The surface this binder covers is mostly helical, a patch of greasy side chains edged with charged ones. It belongs to the target, a restriction endonuclease from Streptomycetaceae, possibly a single domain of it. The structures here are computed, and every change in binding is a prediction, not a measurement.

Target sequence: MKQLAAMSATGFEQACADLLARDGFRSTRRVGGAGDLGVDVTARDDAGRLLILQCKQYQNPVGSGHVQKFNGTARLHHGADLPIMIGLNGFTQPAVDFAQYHQLILMGRPELKKWAHGQHLYDVLGIEDSTQ

Starting binder: NEEEGGESEEQDLENLEELLKNVRVEGALARMREALEEMLRRSARGDRERIEAAIRAVDEASAQMAALREKLP

Predicted starting complex, target first:
Amino acid sequence: MKQLAAMSATGFEQACADLLARDGFRSTRRVGGAGDLGVDVTARDDAGRLLILQCKQYQNPVGSGHVQKFNGTARLHHGADLPIMIGLNGFTQPAVDFAQYHQLILMGRPELKKWAHGQHLYDVLGIEDSTQ
Amino acid sequence: NEEEGGESEEQDLENLEELLKNVRVEGALARMREALEEMLRRSARGDRERIEAAIRAVDEASAQMAALREKLP
């Protein structure tokens, strides 16, 4: 895909890292390469909560298998307080159901557009910003 | 919107990609501004005016990018 017609996976991840930095999250870092499977961007909020983002550019909705793997990597292995998966073309209903049951945050295109347009991530996702 | 006058799936994705490219430029400008602020804190008196002018230029570019972003779907 061309840069003008489509954003690379690295470009998408960097945009998310830039948005986190814009919103004031600390220690914002894009995790490059194949070394950290299922973890694309990390950051912390002012309360010290660990955010872990995985960005999916799949043309089809993201299925529950991908969400299950993310739960294992981000939540269980790395201890994310806010594991967020971003799917440009949405998620299947089984994926949504799994994420709801395990308290994984799914972010689709409408939410990403609001975030990119200037809304703070927590406002977009309805997360209370407990900064003390 | 009607499908003829509204966004198609392909157009919506293209608009989002343009929006995210805009976000990346704004991010680069923000990092540049931070570097200039650090230089300003350490600068000799004679350099401060040039650094302040660079910061104003970065702020103007950032405002233009934000305005473009607000006009994107």

The binder lays its first helix across the patch, while its second helix and tail reach target H117. Every swap is made in the binder, on the running best, which at first is the starting design.

Binder P73, at the tip of the tail, makes a backbone hydrogen bond to target H117. What is the expected affinity change for the P73K variant?

Result: A decrease. The lysine rests against H117 without the hydrogen bond. Proline's rigidity may have helped position the tail.

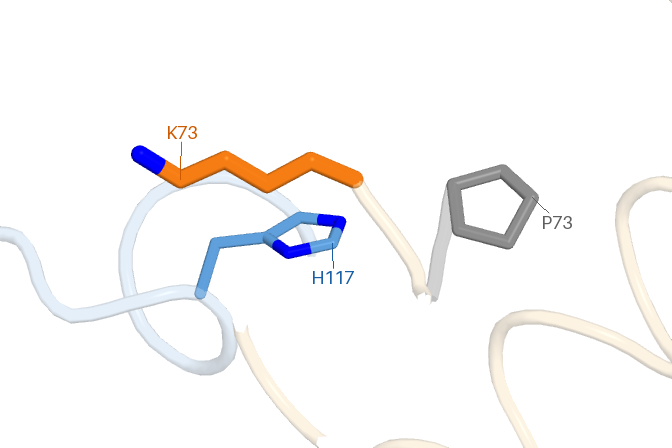
P73K beside target H117, with the old binder overlaid on the new pose, the old side chain in gray, the new in orange and target residues in blue. The close-ups each come from a single predicted structure, whose polar contacts are dashed; some don't hold up in repeat predictions, and the text doesn't count them.

In the first helix, binder D12 forms salt bridges with target R109 and K113, and binder L19 lies against target A116 and H117. In the tail, L72 hydrogen-bonds to H117 through its backbone. Up, down or flat: how does D12S with L19F and L72F affect predicted binding?

Result: Down, sharply. The variant has no reliable placement on the target. Losing the acid or crowding H117 with rings could each be responsible.

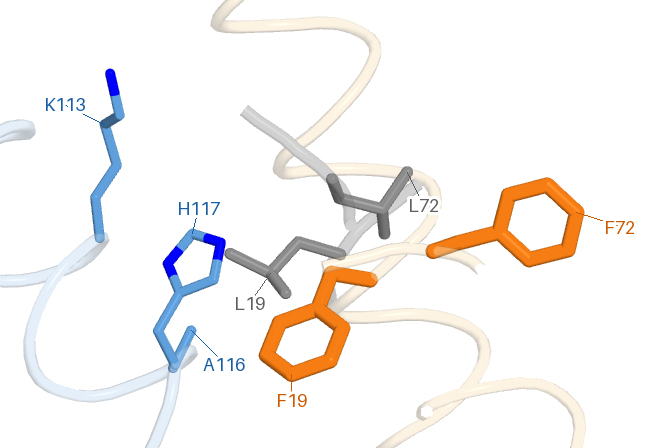
L19F and L72F with target K113, A116 and H117.

Binder V23, midway along the first helix, touches target L19 and A116. True or false: V23A changes predicted binding very little.

Result: False; it improves, and this becomes the running best. Alanine keeps only the L19 contact. Elsewhere, binder L16 gains target L4 and binder R24 shifts from target G11 to Q14, although P73 loses its hydrogen bond. A smaller side chain that favors helices may let the binder settle closer.

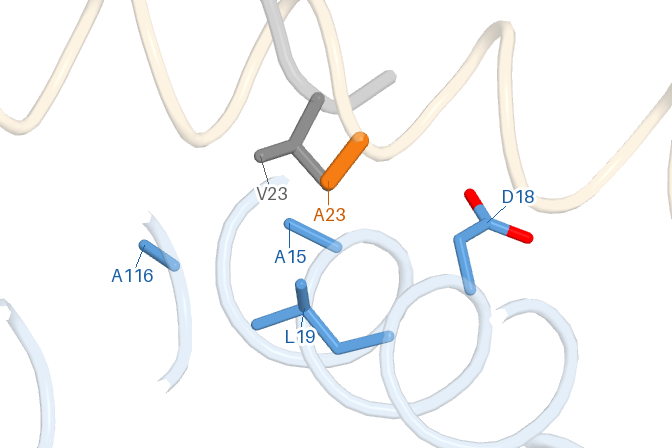
V23A amid target A15, D18, L19 and A116.

Along the first helix, binder E9 pairs with target R109 and touches K2, E26 leans on target R22, and R31 pairs with target D18 and touches A21. Say whether E9M with E26D and R31S raises predicted binding.

Result: It doesn't; it lowers it. D26 still meets R22, but M9 only grazes R109 and S31 holds nothing steadily. The lost salt bridges are a plausible cause, though their shares can't be separated.

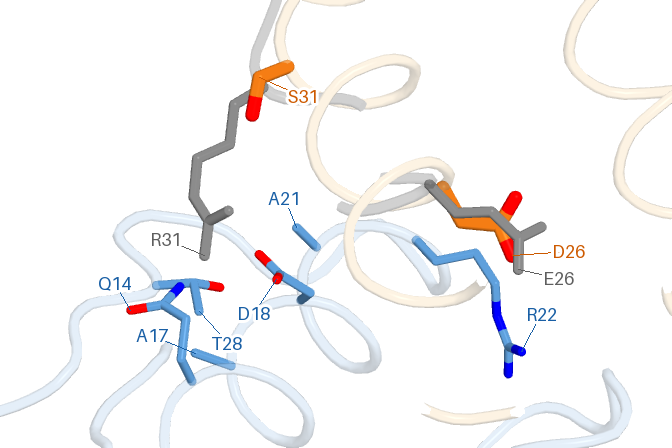
R31S and E26D facing target D18, A21 and R22.

Binder L20 sits against target M7, F12 and A15. Farther along the helix, E34 skims target R26, while E3, in the opening loop, has no lasting contact. Would the binder be expected to bind better or worse after E3N, L20F and E34M?

Result: Better, and all three swaps carry forward. F20 keeps the leucine's partners and adds target L112 and A116. M34 brushes target G24, F25 and R26, and N3 stays free. The ring filling a greasy hollow is the likeliest explanation, but it is not tested alone.

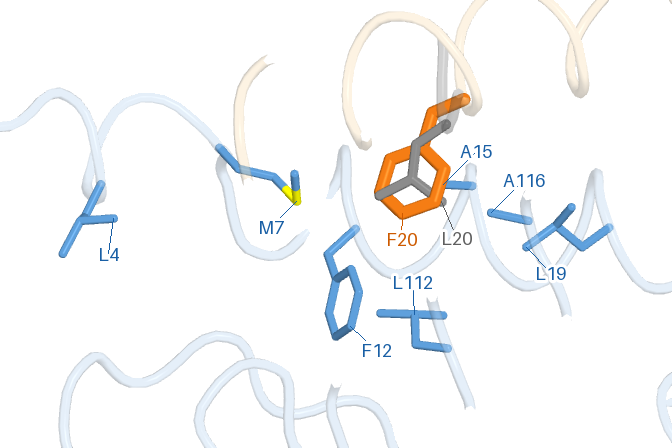
L20F among target M7, F12, A15, L112 and A116.

Binder A28, in the first helix, has no steady partner on the target. Does the A28P variant show enhanced predicted affinity over the running best?

Result: No, comparable, so it is not kept. The proline grazes target D18, binder A30 meets target A21, and binder R31 bonds to the backbone of target A17. Losses elsewhere, including binder R24's packing against D18, may offset these gains.

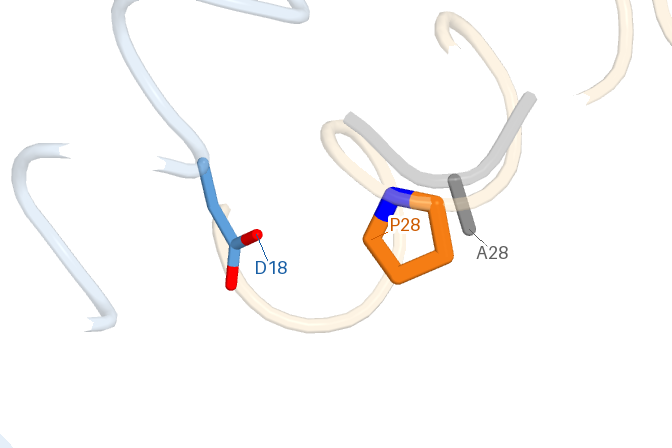
A28P next to target D18.

Binder L13 nestles against target L4, L88 and R109, and E26 against target R22. Binder E2, in the opening loop, and E70, in the second helix, touch nothing consistently. What is the expected affinity change for E2I, L13D, E26R and E70V together?

Result: A large decrease, with no trustworthy pose. Aspartate would put a charge beside the target's leucines, and the new arginine would face the like charge of R22. Either could be costly.

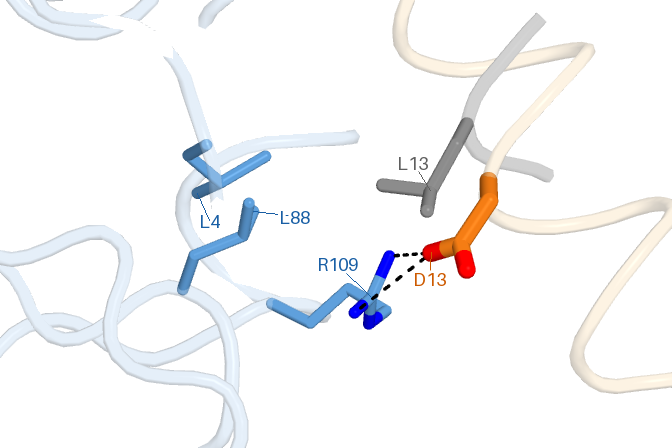
L13D with target L4, L88 and R109.

Binder E9 has its salt bridge to target R109, A23 touches target L19, and E70 is unengaged. Is predicted binding up, down or flat after E9R, A23G and E70I?

Result: Flat, and the running best stands. R9 sits near the like charge of R109 but hydrogen-bonds to target N89, which may compensate. G23 only skims target D18 and L19, and I70 finds no partner.

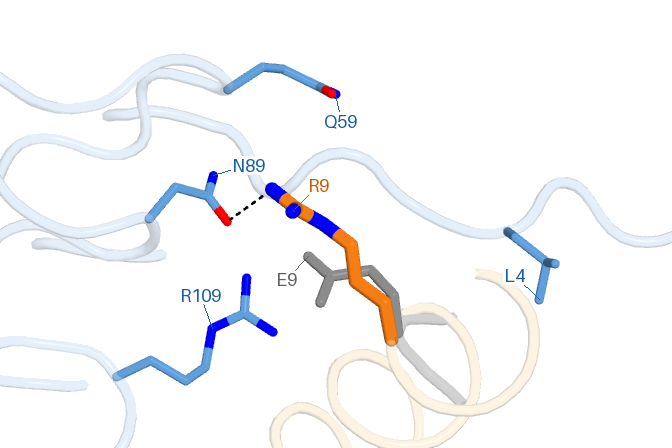
E9R near target L4, N89 and R109.

Binder E9 and E26 meet target R109 and R22 respectively, while S62, in the second helix, makes no stable contact. True or false: E9P with E26M and S62I changes predicted binding very little.

Result: True, so nothing carries forward. P9 bonds to R109 through its backbone, M26 still lies on R22, and I62 remains free. Binder D12 also loses its salt bridge to R109, so pairing with that arginine seems dispensable here.

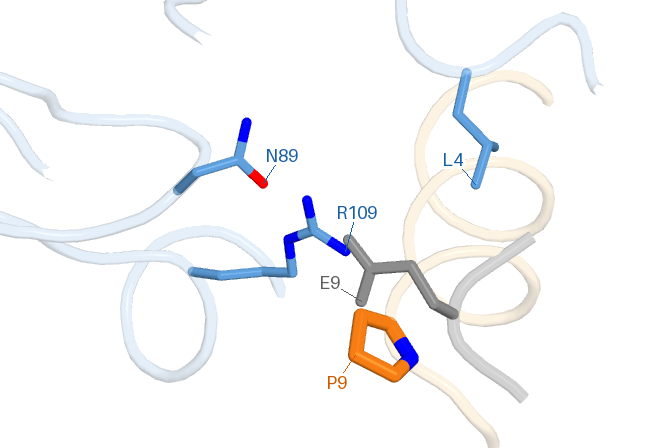
E9P near target L4, N89 and R109.

Binder E2, in the opening loop, has no regular contact with the target. Say whether E2L raises predicted binding.

Result: It doesn't; binding is flat, and E2 stays. The leucine makes no steady contact either, and presumably has nothing to bury itself against.

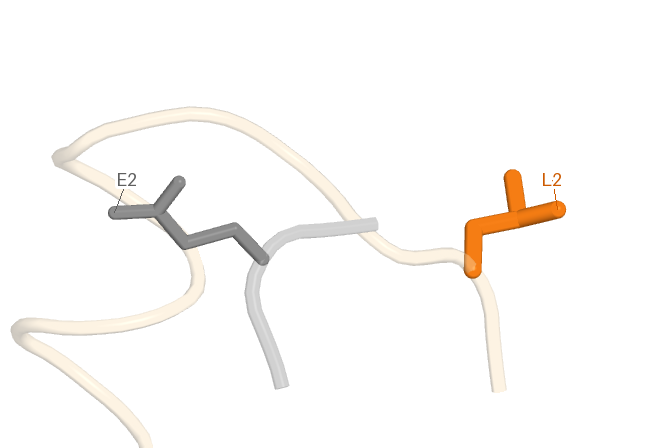
E2L with the old binder overlaid on the new pose and no target residue close enough to draw.

Binder E17, in the first helix, rests on target M7, M34 brushes target G24, F25 and R26, and P73 again has its backbone bond to target H117. Should E17W, M34D and P73H make predicted binding better or worse?

Result: Worse. W17 spreads over target Q3, L4 and M7, H73 keeps the backbone bond, and D34 drops away from the target. The contacts don't single out a cause, but the tryptophan's wider reach is evidently not enough.

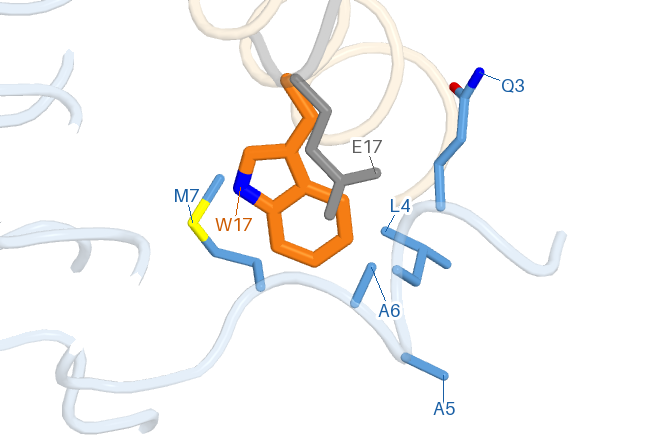
E17W against target Q3, L4 and M7.

Binder E70, late in the second helix, holds no target residue steadily. Is the E70S variant predicted to have enhanced affinity over the running best?

Result: No, comparable, and E70 stays. Serine is just as unengaged, suggesting that this side chain contributes little.

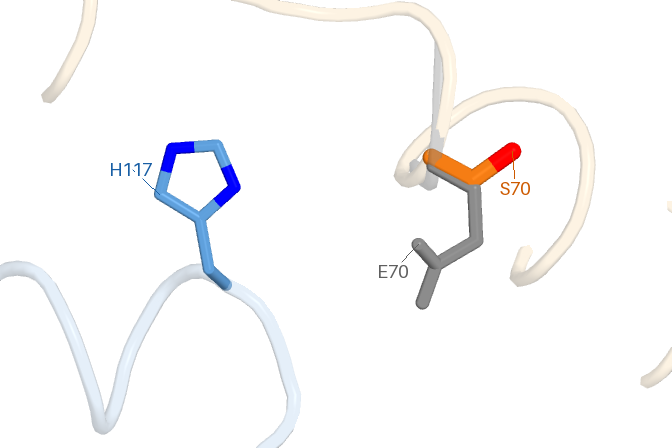
E70S in the vicinity of target H117.

Binder E9 pairs with target R109, E26 lies on target R22, P73 bonds to target H117, and E2 is free. What affinity change is expected from E2V, E9I, E26Q and P73E?

Result: A decrease. I9 touches R109 without a charge pair, Q26 keeps R22, V2 stays free, and E73 hardly reaches H117. Since other variants tolerate losing E9, the tail is a reasonable suspect: every variant replacing P73 has fared worse.

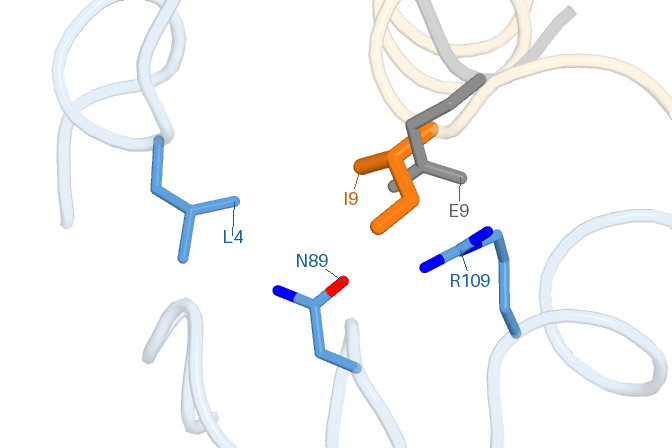
E9I near target L4, N89 and R109.

Binder L13 contacts target L4, L88 and R109. A28 and E38, in the first helix, and S43, in the loop after it, lack steady partners. Does predicted binding go up, go down or stay flat with L13Q, A28P, E38D and S43G?

Result: Up, and all four join the running best. Q13 hydrogen-bonds to R109, while binder E9 loses its salt bridge there and P73 its bond to target H117. P28 grazes target D18 and binder A30 and R31 gain contacts as before; D38 and G43 stay clear. A28P alone was neutral, so glutamine's bond may be what helps, though it is not isolated.

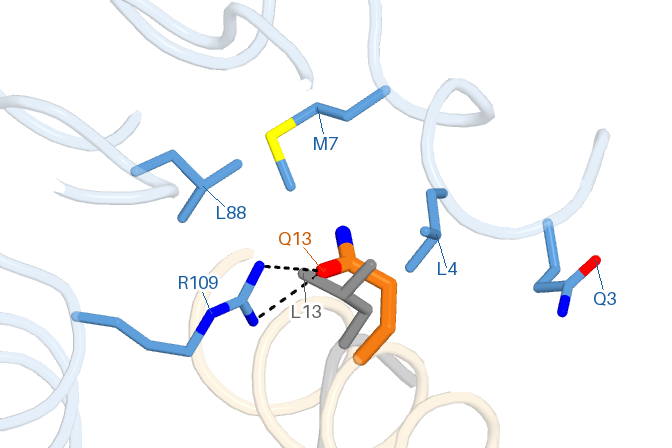
L13Q with target L4, L88 and R109.

Binder R24 forms a salt bridge with target D18 and lies across Q14 and A15. Nearby, binder E26 touches target R22, and G27 skims target D18, A21 and R22. True or false: R24A with E26D and G27T leaves predicted binding almost unchanged.

Result: False; it deteriorates badly, leaving no dependable pose. Alanine cannot replace the arginine's charge or reach, and threonine may crowd a spot where glycine fits.

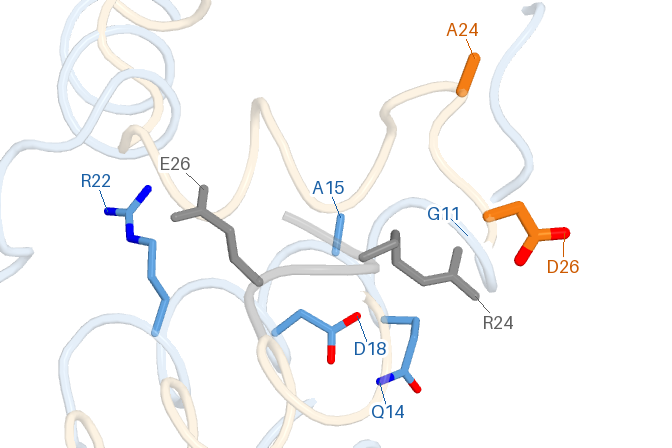
R24A and E26D with target Q14, A15, D18 and R22, the variant overlaid on the earlier design's pose.

Binder A23 touches target L19, R24 holds target Q14, A15 and D18, and M34 brushes target A21, G24 and F25. In the second helix, R69 lies against target H117 and G118 and bonds to the H117 backbone, despite the like charge of target R22 nearby. Say whether A23L, R24A, M34F and R69L together raise predicted binding.

Result: They don't; they lower it greatly, and no convincing complex emerges. Both variants containing R24A collapse, which implicates that arginine without proving it. Leucine also adds bulk where trimming helped, and R69L removes a hydrogen-bonding side chain.

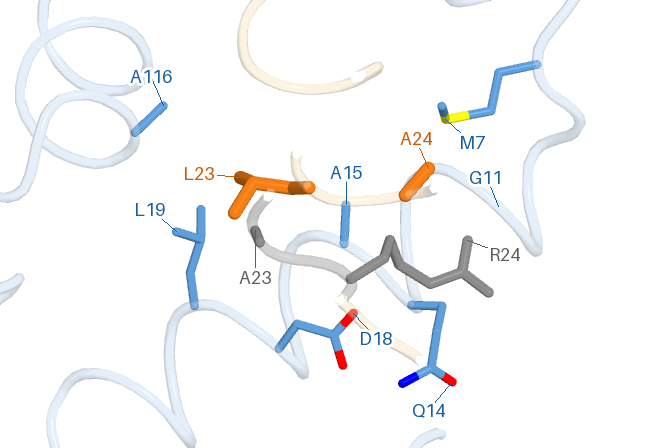
A23L and R24A facing target A15, D18, L19 and A116.

The overall best carries E3N, L13Q, L20F, V23A, A28P, E34M, E38D and S43G. Its modelled interface is confident, and it is predicted to bind far better than the start.

Final binder: NENEGGESEEQDQENLEELFKNARVEGPLARMRMALEDMLRRGARGDRERIEAAIRAVDEASAQMAALREKLP

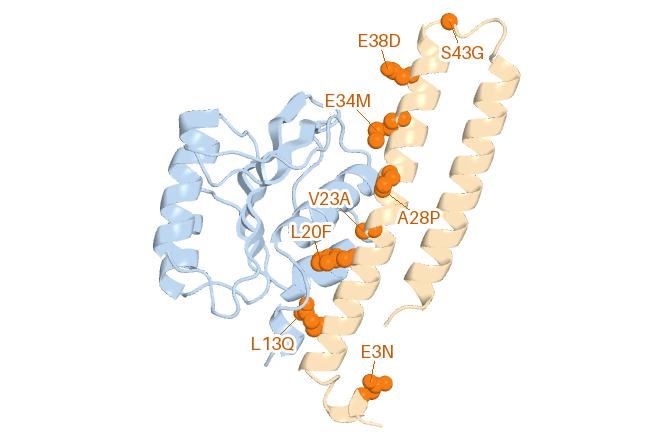
The final complex, with the target in pale blue, the binder in pale orange and side chains that differ from the start as orange spheres.

The predictions favor a helix with a greasy center. Binder F20 fills the hollow lined by target M7, F12, A15, L19, L112 and A116, flanked by leucines at binder positions 16 and 19. Position 23 does best small, and alanine there is the only improvement traced to a single swap.

Around that center, the predictions favor matched polar groups: binder R24 and R31 for target D18, binder D12 for target R109 and K113, and glutamine at 13 for R109. Binder R69 and the L72 backbone hold target H117, with proline preferred at 73. Positions 2 and 70 offer little, and 9 tolerates very different residues.

Avoid removing the arginines facing target D18. On the evidence of combined swaps, be wary too of losing binder D12 or R69, of aspartate at 13, of a positive charge at 26, and of extra bulk at 19, 23, 27 or 72.